# Side-chain chemistry in a minibinder for a WG repeat protein

The target, a WG repeat-containing protein (possibly one domain of it) from a Rikenellaceae bacterium: MKRSIFIIAAVAVMTSCTTGLYPSNIASYGSVNPLTTSIGENLTVTEDPATGLYGYLNNLGLWAIAPQFTYAQSFSDGLAIVKIGNRYGAIDVAAKVVIKPVFESSLDVASARRSIVKGRLPGIELWVTEDPATELYGYLNHYGDWAIAPIYPDAKSFDNDGYAVVKSPEGGWGVINRAAEWVIAPNFESSLDASSALRRLTR

The starting design, a 77-residue minibinder: SKQPPAEQARDAALRRALELVAGVLKRTIRRLERELDTAGGARGREIRREIDRLSEQLEQVMDVLDVLYEREREDAA

Computed backbone of the complex, before any changes:
Amino acid sequence: MKRSIFIIAAVAVMTSCTTGLYPSNIASYGSVNPLTTSIGENLTVTEDPATGLYGYLNNLGLWAIAPQFTYAQSFSDGLAIVKIGNRYGAIDVAAKVVIKPVFESSLDVASARRSIVKGRLPGIELWVTEDPATELYGYLNHYGDWAIAPIYPDAKSFDNDGYAVVKSPEGGWGVINRAAEWVIAPNFESSLDASSALRRLTR
Amino acid sequence: SKQPPAEQARDAALRRALELVAGVLKRTIRRLERELDTAGGARGREIRREIDRLSEQLEQVMDVLDVLYEREREDAA
């Protein structure tokens, strides 16, 4: 029952159209034998000595997912954390990208994987991330899509109540909700002052 | 169904302790990831193996925390 709900939710969210920080040519070498796919949860992360890149062998010792990652972990909950270039993402056993490789740490991807496995809607949990092209901060959802566009010169993580302290493009600090609406106007000179105002508001 | 108050207090104490452990694991993993960016050869492979070990431990801690968070939601309902 829970597996069926997870599969339905994952499929629905995976059809969302998005643009990311990483090249569109990330290879999905998911050409696997059907028998191999039925045993796919037993894939073994393996370094190819010829390239130094990681892929995944099946139980027959054949590449189910070709060596292509600079770092890779074993599968957990149907997803494996992989590094492409300097960024982390996650793939399924068919080598389909489920979490775009735009995260700066495997920890963020592990957290995003947990959010997906729990069946949470995208945008409930958000990860503050700097857009390297502009050096502005935004917030990624658990698929690695911008839920809040990178427009802030400085920004903090969301707290458990769904509030984040951010610096406005106009220069002041304030507090936003998950919809990027100002809950506290961006008129404070420091993030600490905005945080203090938030604590008084949520008491 | 709600737990008795004594069980709720024990769960809360365990949750707080595990959150501290998770914090230590996360900080250690972030430090090792920064070292991995500049390390190569045998040192780089050693760091990767350590990150894998710590990441597995963190997943185990987070599995327990998920159970405790769910109980706290049920107790609050």

Two binder helices lay across the site. Helix 1 met target Ser105, Ser106, Leu107 and Lys83. Helix 2 ran from the target's strand residues Tyr54 and Tyr71 to its helical, positively charged Arg113, Arg114 and Lys118.

Every structure and binding outcome here was computed, and none was measured. Each round placed a mutation in the template, meaning the best binder so far, and compared the two.

## Target Leu107, the arginine pair and Tyr71

In round 1, the R30L variant was predicted to associate with the target about as readily as the template. Binder Arg30, in helix 1, rested against target Leu107, and leucine did likewise, suggesting that this contact needed no charge. Elsewhere, binder Asp52 gained a hydrogen bond to the target's Ser74 backbone, binder Glu33 lost one to target Ser105, and binder Glu59 came near the like-charged target Asp77. The template was kept.

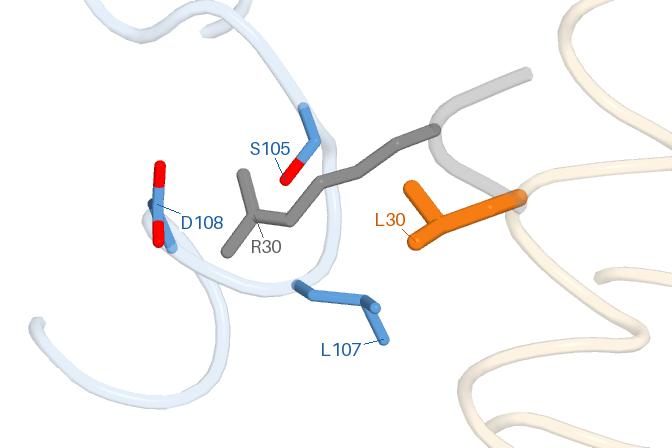
R30L beside target Ser105, Leu107 and Asp108, with the old side chain in gray, the new one in orange and target residues in blue. These views use one predicted model apiece and draw its polar contacts as dashes; the discussion ignores those that don't recur across predictions.

Edited by E59M in round 2, the binder was expected to bind far less strongly. Its Glu59, in helix 2, had formed salt bridges with target Arg113 and Arg114, whereas methionine only grazed them and Ser76. The likely cost was giving up charge pairing for a nonpolar side chain with little to grip. Glu59 stayed.

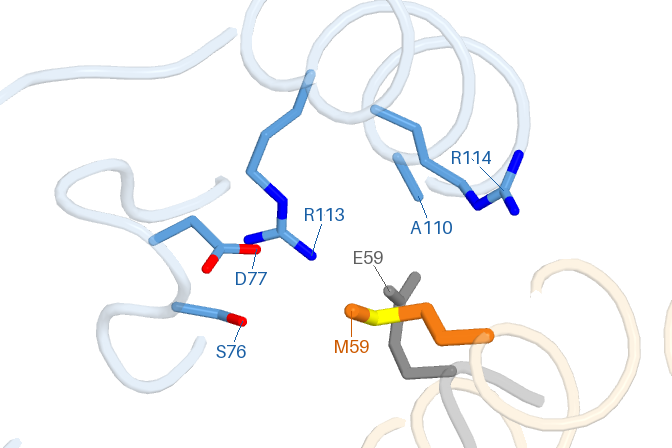
E59M with target Ser76, Asp77, Ala110, Arg113 and Arg114.

In round 3, D52T rendered the binder more potent in the prediction. At this helix 2 position, aspartate and threonine both hydrogen-bonded to target Tyr71, although the binder settled differently on the target. Threonine is neutral and branched, but the contacts themselves did not explain the gain. The D52T variant became the template.

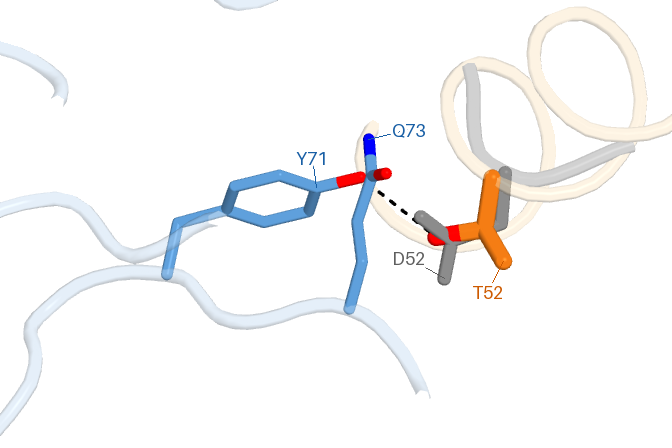
D52T near target Tyr71 and Gln73.

## The end of helix 2 and the Leu107 contact

Round 4 tested D75N, and the computed verdict was an equivalent binder. Neither aspartate nor asparagine, at the far end of helix 2, made any lasting contact with the target, which probably explains why removing the charge mattered so little. The mutation was not adopted.

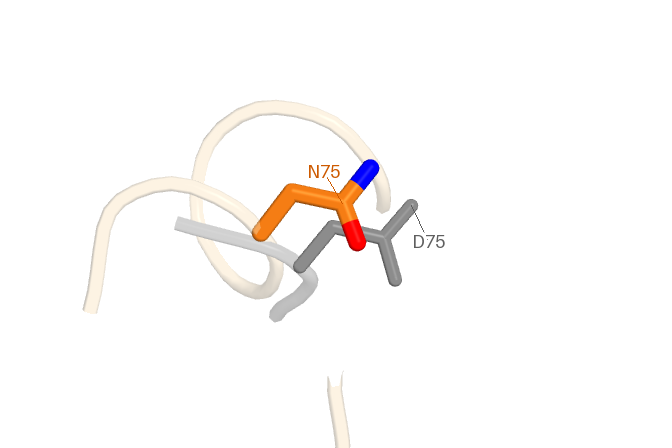
D75N, with no target residue close enough to be drawn.

In round 5, R30K did not appreciably alter predicted binding. Lysine lay against target Leu107 as arginine had, and binder Met62 picked up a backbone hydrogen bond with target Arg114. Arginine, leucine and lysine all carry a stretch of hydrocarbon, which may be all that Leu107 required of position 30. The template retained arginine.

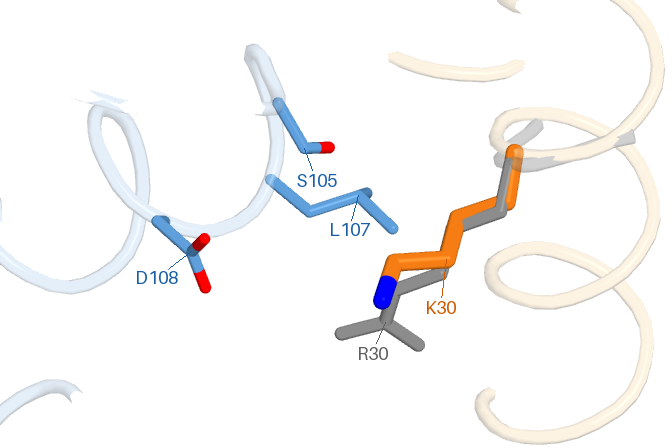
R30K alongside target Ser105, Leu107 and Asp108.

With I29L in round 6, modelled recognition of the target was poorer. Both side chains touched target Leu107 from helix 1, but the binder's placement changed. Isoleucine branches next to the backbone and leucine one carbon farther out, so shape may have mattered here even at equal size. The mutation was dropped.

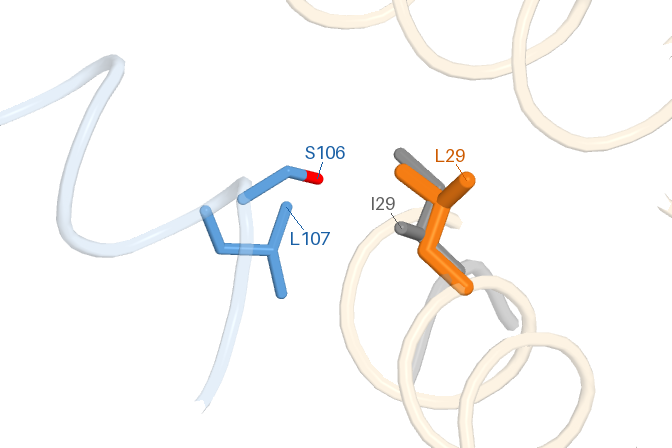
I29L facing target Ser106 and Leu107.

## Target Gln73 and the neighboring tyrosines

The S55Q variant of round 7 was predicted to associate far less readily than the template. Binder Ser55, in helix 2, hydrogen-bonded to target Gln73. Glutamine kept that partner and also reached target Ser106, but the binder moved, losing the contact of its Glu33 with target Tyr88 and the hydrogen bond from its Thr52 to target Tyr71. The longer side chain apparently made its new bond at the expense of the surrounding fit. Serine stayed.

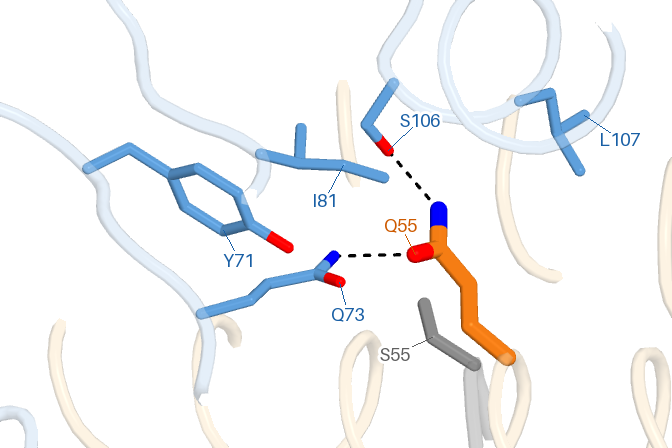
S55Q among target Tyr71, Gln73, Ile81, Ser106 and Leu107.

Given R48N in round 8, the binder was expected to bind about as strongly as before. Its Arg48, in helix 2, had leaned on target Tyr54 and Tyr71. Asparagine hydrogen-bonded to Tyr54 and still touched Tyr71. Meanwhile, binder Leu36 reached target Tyr71, and binder Arg45 formed a salt bridge with target Glu47. These contacts may simply have offset the shorter side chain, and the template stood.

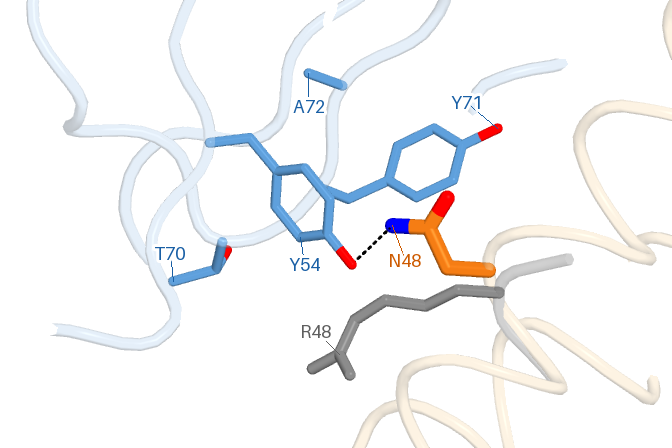
R48N with target Tyr54, Thr70, Tyr71 and Ala72.

## The target's charged patch and Leu107

In round 9, D66E left the binder's computed potency about the same. Binder Asp66, in helix 2, formed salt bridges with target Arg114 and Lys118. Glutamate, one carbon longer, lay against both without those bridges. The exact pairing therefore seemed dispensable, at least while the position remained acidic. Aspartate was retained.

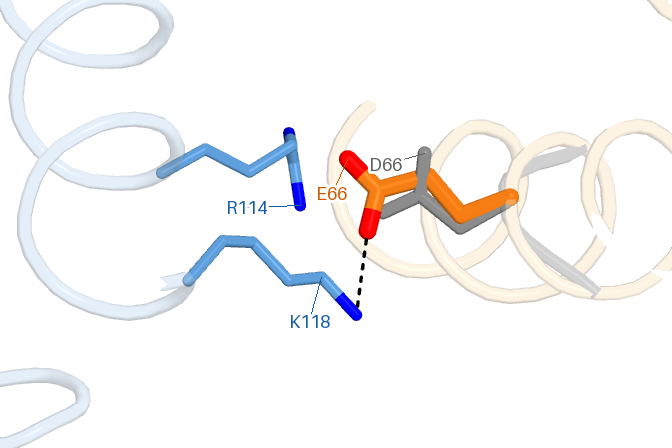
D66E near target Arg114 and Lys118, with the old binder laid onto the new pose.

Round 10 tested I29F, and the predicted verdict was a severely impaired binder. Phenylalanine still met target Leu107, while binder Leu36 gained contact with target Tyr71 and binder Asp66 a salt bridge to target Arg120. However, binder Glu33 no longer nestled against target Ser105, and binder Thr52 and Ser55 lost their hydrogen bonds to target Tyr71 and Gln73. Together with I29L, this suggested a space suited to isoleucine's particular shape, so Ile29 stayed.

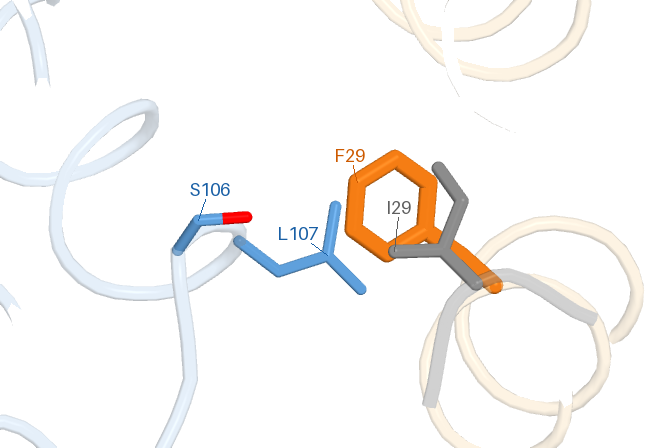
I29F facing target Ser106 and Leu107.

In round 11, E59K boosted predicted binding. Binder Glu59 had paired with target Arg113 and Arg114 and made a backbone hydrogen bond with the latter. Lysine instead formed a salt bridge with target Asp77, and it lay along and hydrogen-bonded to Ser76 in the same loop. With both charges within reach, position 59 could apparently use either an acid or a base, while methionine could pair with neither. The template now carried D52T+E59K.

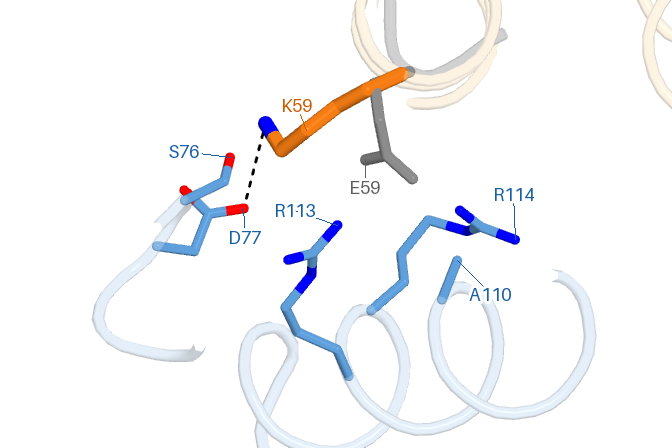
E59K with target Ser76, Asp77, Ala110, Arg113 and Arg114.

## The target's serines and aromatic strands

With E33F in round 12, modelled recognition was much poorer. Binder Glu33, in helix 1, had hydrogen-bonded to target Ser105 and to both the side chain and backbone of Ser106. Phenylalanine touched target Tyr88 and Ser106, but its ring could not replace those bonds, which probably accounted for the loss. The binder also changed position, and its Ile51 left target Tyr71. The mutation was discarded.

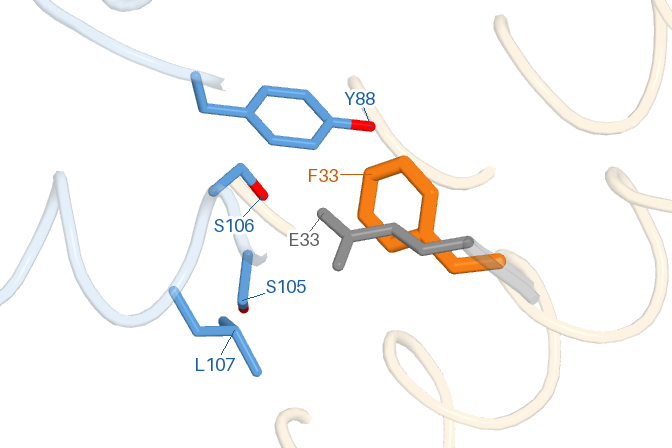
E33F beside target Tyr88, Ser105, Ser106 and Leu107.

In round 13, the S55K variant was predicted to associate far less readily. Binder Ser55 had hydrogen-bonded to target Gln73, but with lysine the complex could not be modelled reliably, so no new contacts could be read. Since glutamine had also fared badly, limited room was a plausible explanation. Ser55 was kept.

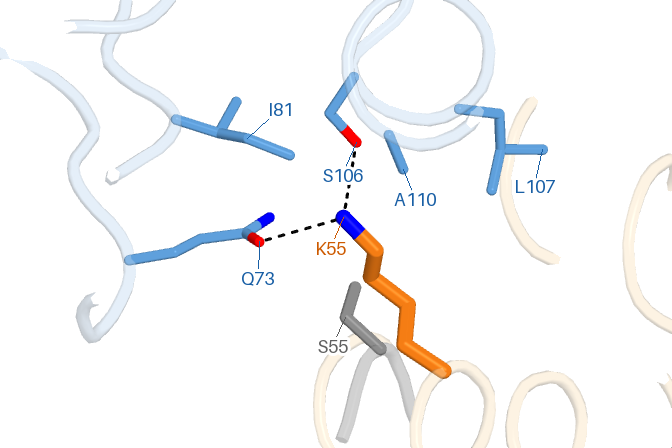
S55K among target Gln73, Ile81, Ser106, Leu107 and Ala110.

Edited by R48W in round 14, the binder was expected to bind more strongly. Where arginine had touched target Tyr54 and Tyr71, tryptophan spread over Tyr71, Ala72, Gln73 and Tyr88 and hydrogen-bonded to the Ala72 backbone. Binder Leu36 and Arg45 gained contacts with target Tyr71 and Glu47, respectively. Binder Ile51 lost its contact with Tyr71, Thr52 its hydrogen bond to that residue, and Lys59 its hydrogen bond to target Ser76.

Similar Leu36 and Arg45 contacts had accompanied R48N without benefit, so the gain probably came from tryptophan's broad ring and its hydrogen-bond donor. R48W joined the template.

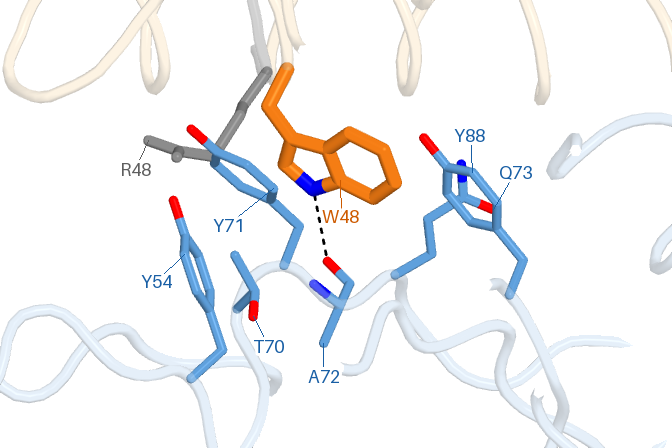
R48W with target Tyr54, Thr70, Tyr71, Ala72, Gln73 and Tyr88.

In round 15, R45A left computed potency essentially unchanged. Binder Arg45, in helix 2, had lain against target Glu47 in a salt bridge, whereas alanine only brushed Glu47, Tyr54 and Tyr71. Binder Trp48 gained contact with target Tyr54, and binder Asp66 sat less closely against target Lys118. The Glu47 bridge thus appeared to add little overall, and the template was kept.

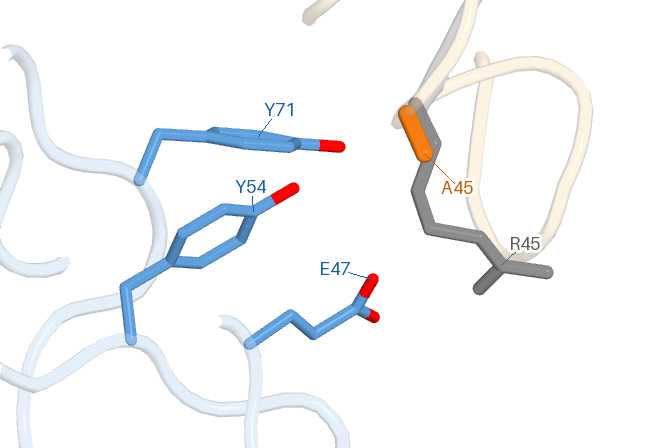
R45A near target Glu47, Tyr54 and Tyr71.

## The interface as a whole

The best design carried R48W+D52T+E59K and was predicted to bind far better than the start, through a confidently modelled interface.

Its sequence was: SKQPPAEQARDAALRRALELVAGVLKRTIRRLERELDTAGGARGREIWREITRLSEQLKQVMDVLDVLYEREREDAA

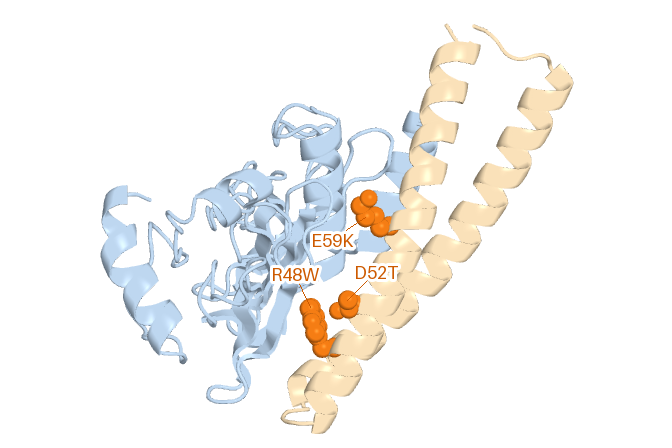
The whole final complex, with the target in pale blue, the binder in pale orange and the side chains that differ from the start as orange spheres.

On binder helix 1, the predictions favored isoleucine at 29 against target Leu107, and hydrogen-bonding glutamate at 33 for target Ser105 and Ser106. On helix 2, they favored tryptophan at 48 across target Tyr71 and Tyr88, a small serine at 55, and lysine at 59 toward target Asp77. Threonine was preferred to aspartate at 52, although its hydrogen bond did not survive in the final model.

Binder positions 30, 45, 66 and 75 tolerated the substitutions tried. Binder Lys26, Leu36, Asp37 and Met62 also touched the target, but their needs went untested.

The predictions argued against leucine or phenylalanine at 29, an aromatic ring in place of Glu33, long side chains at 55, and nonpolar methionine at 59. Overall, they favored adding bulk over the target's tyrosines while preserving the close fit around its Ser106 and Leu107.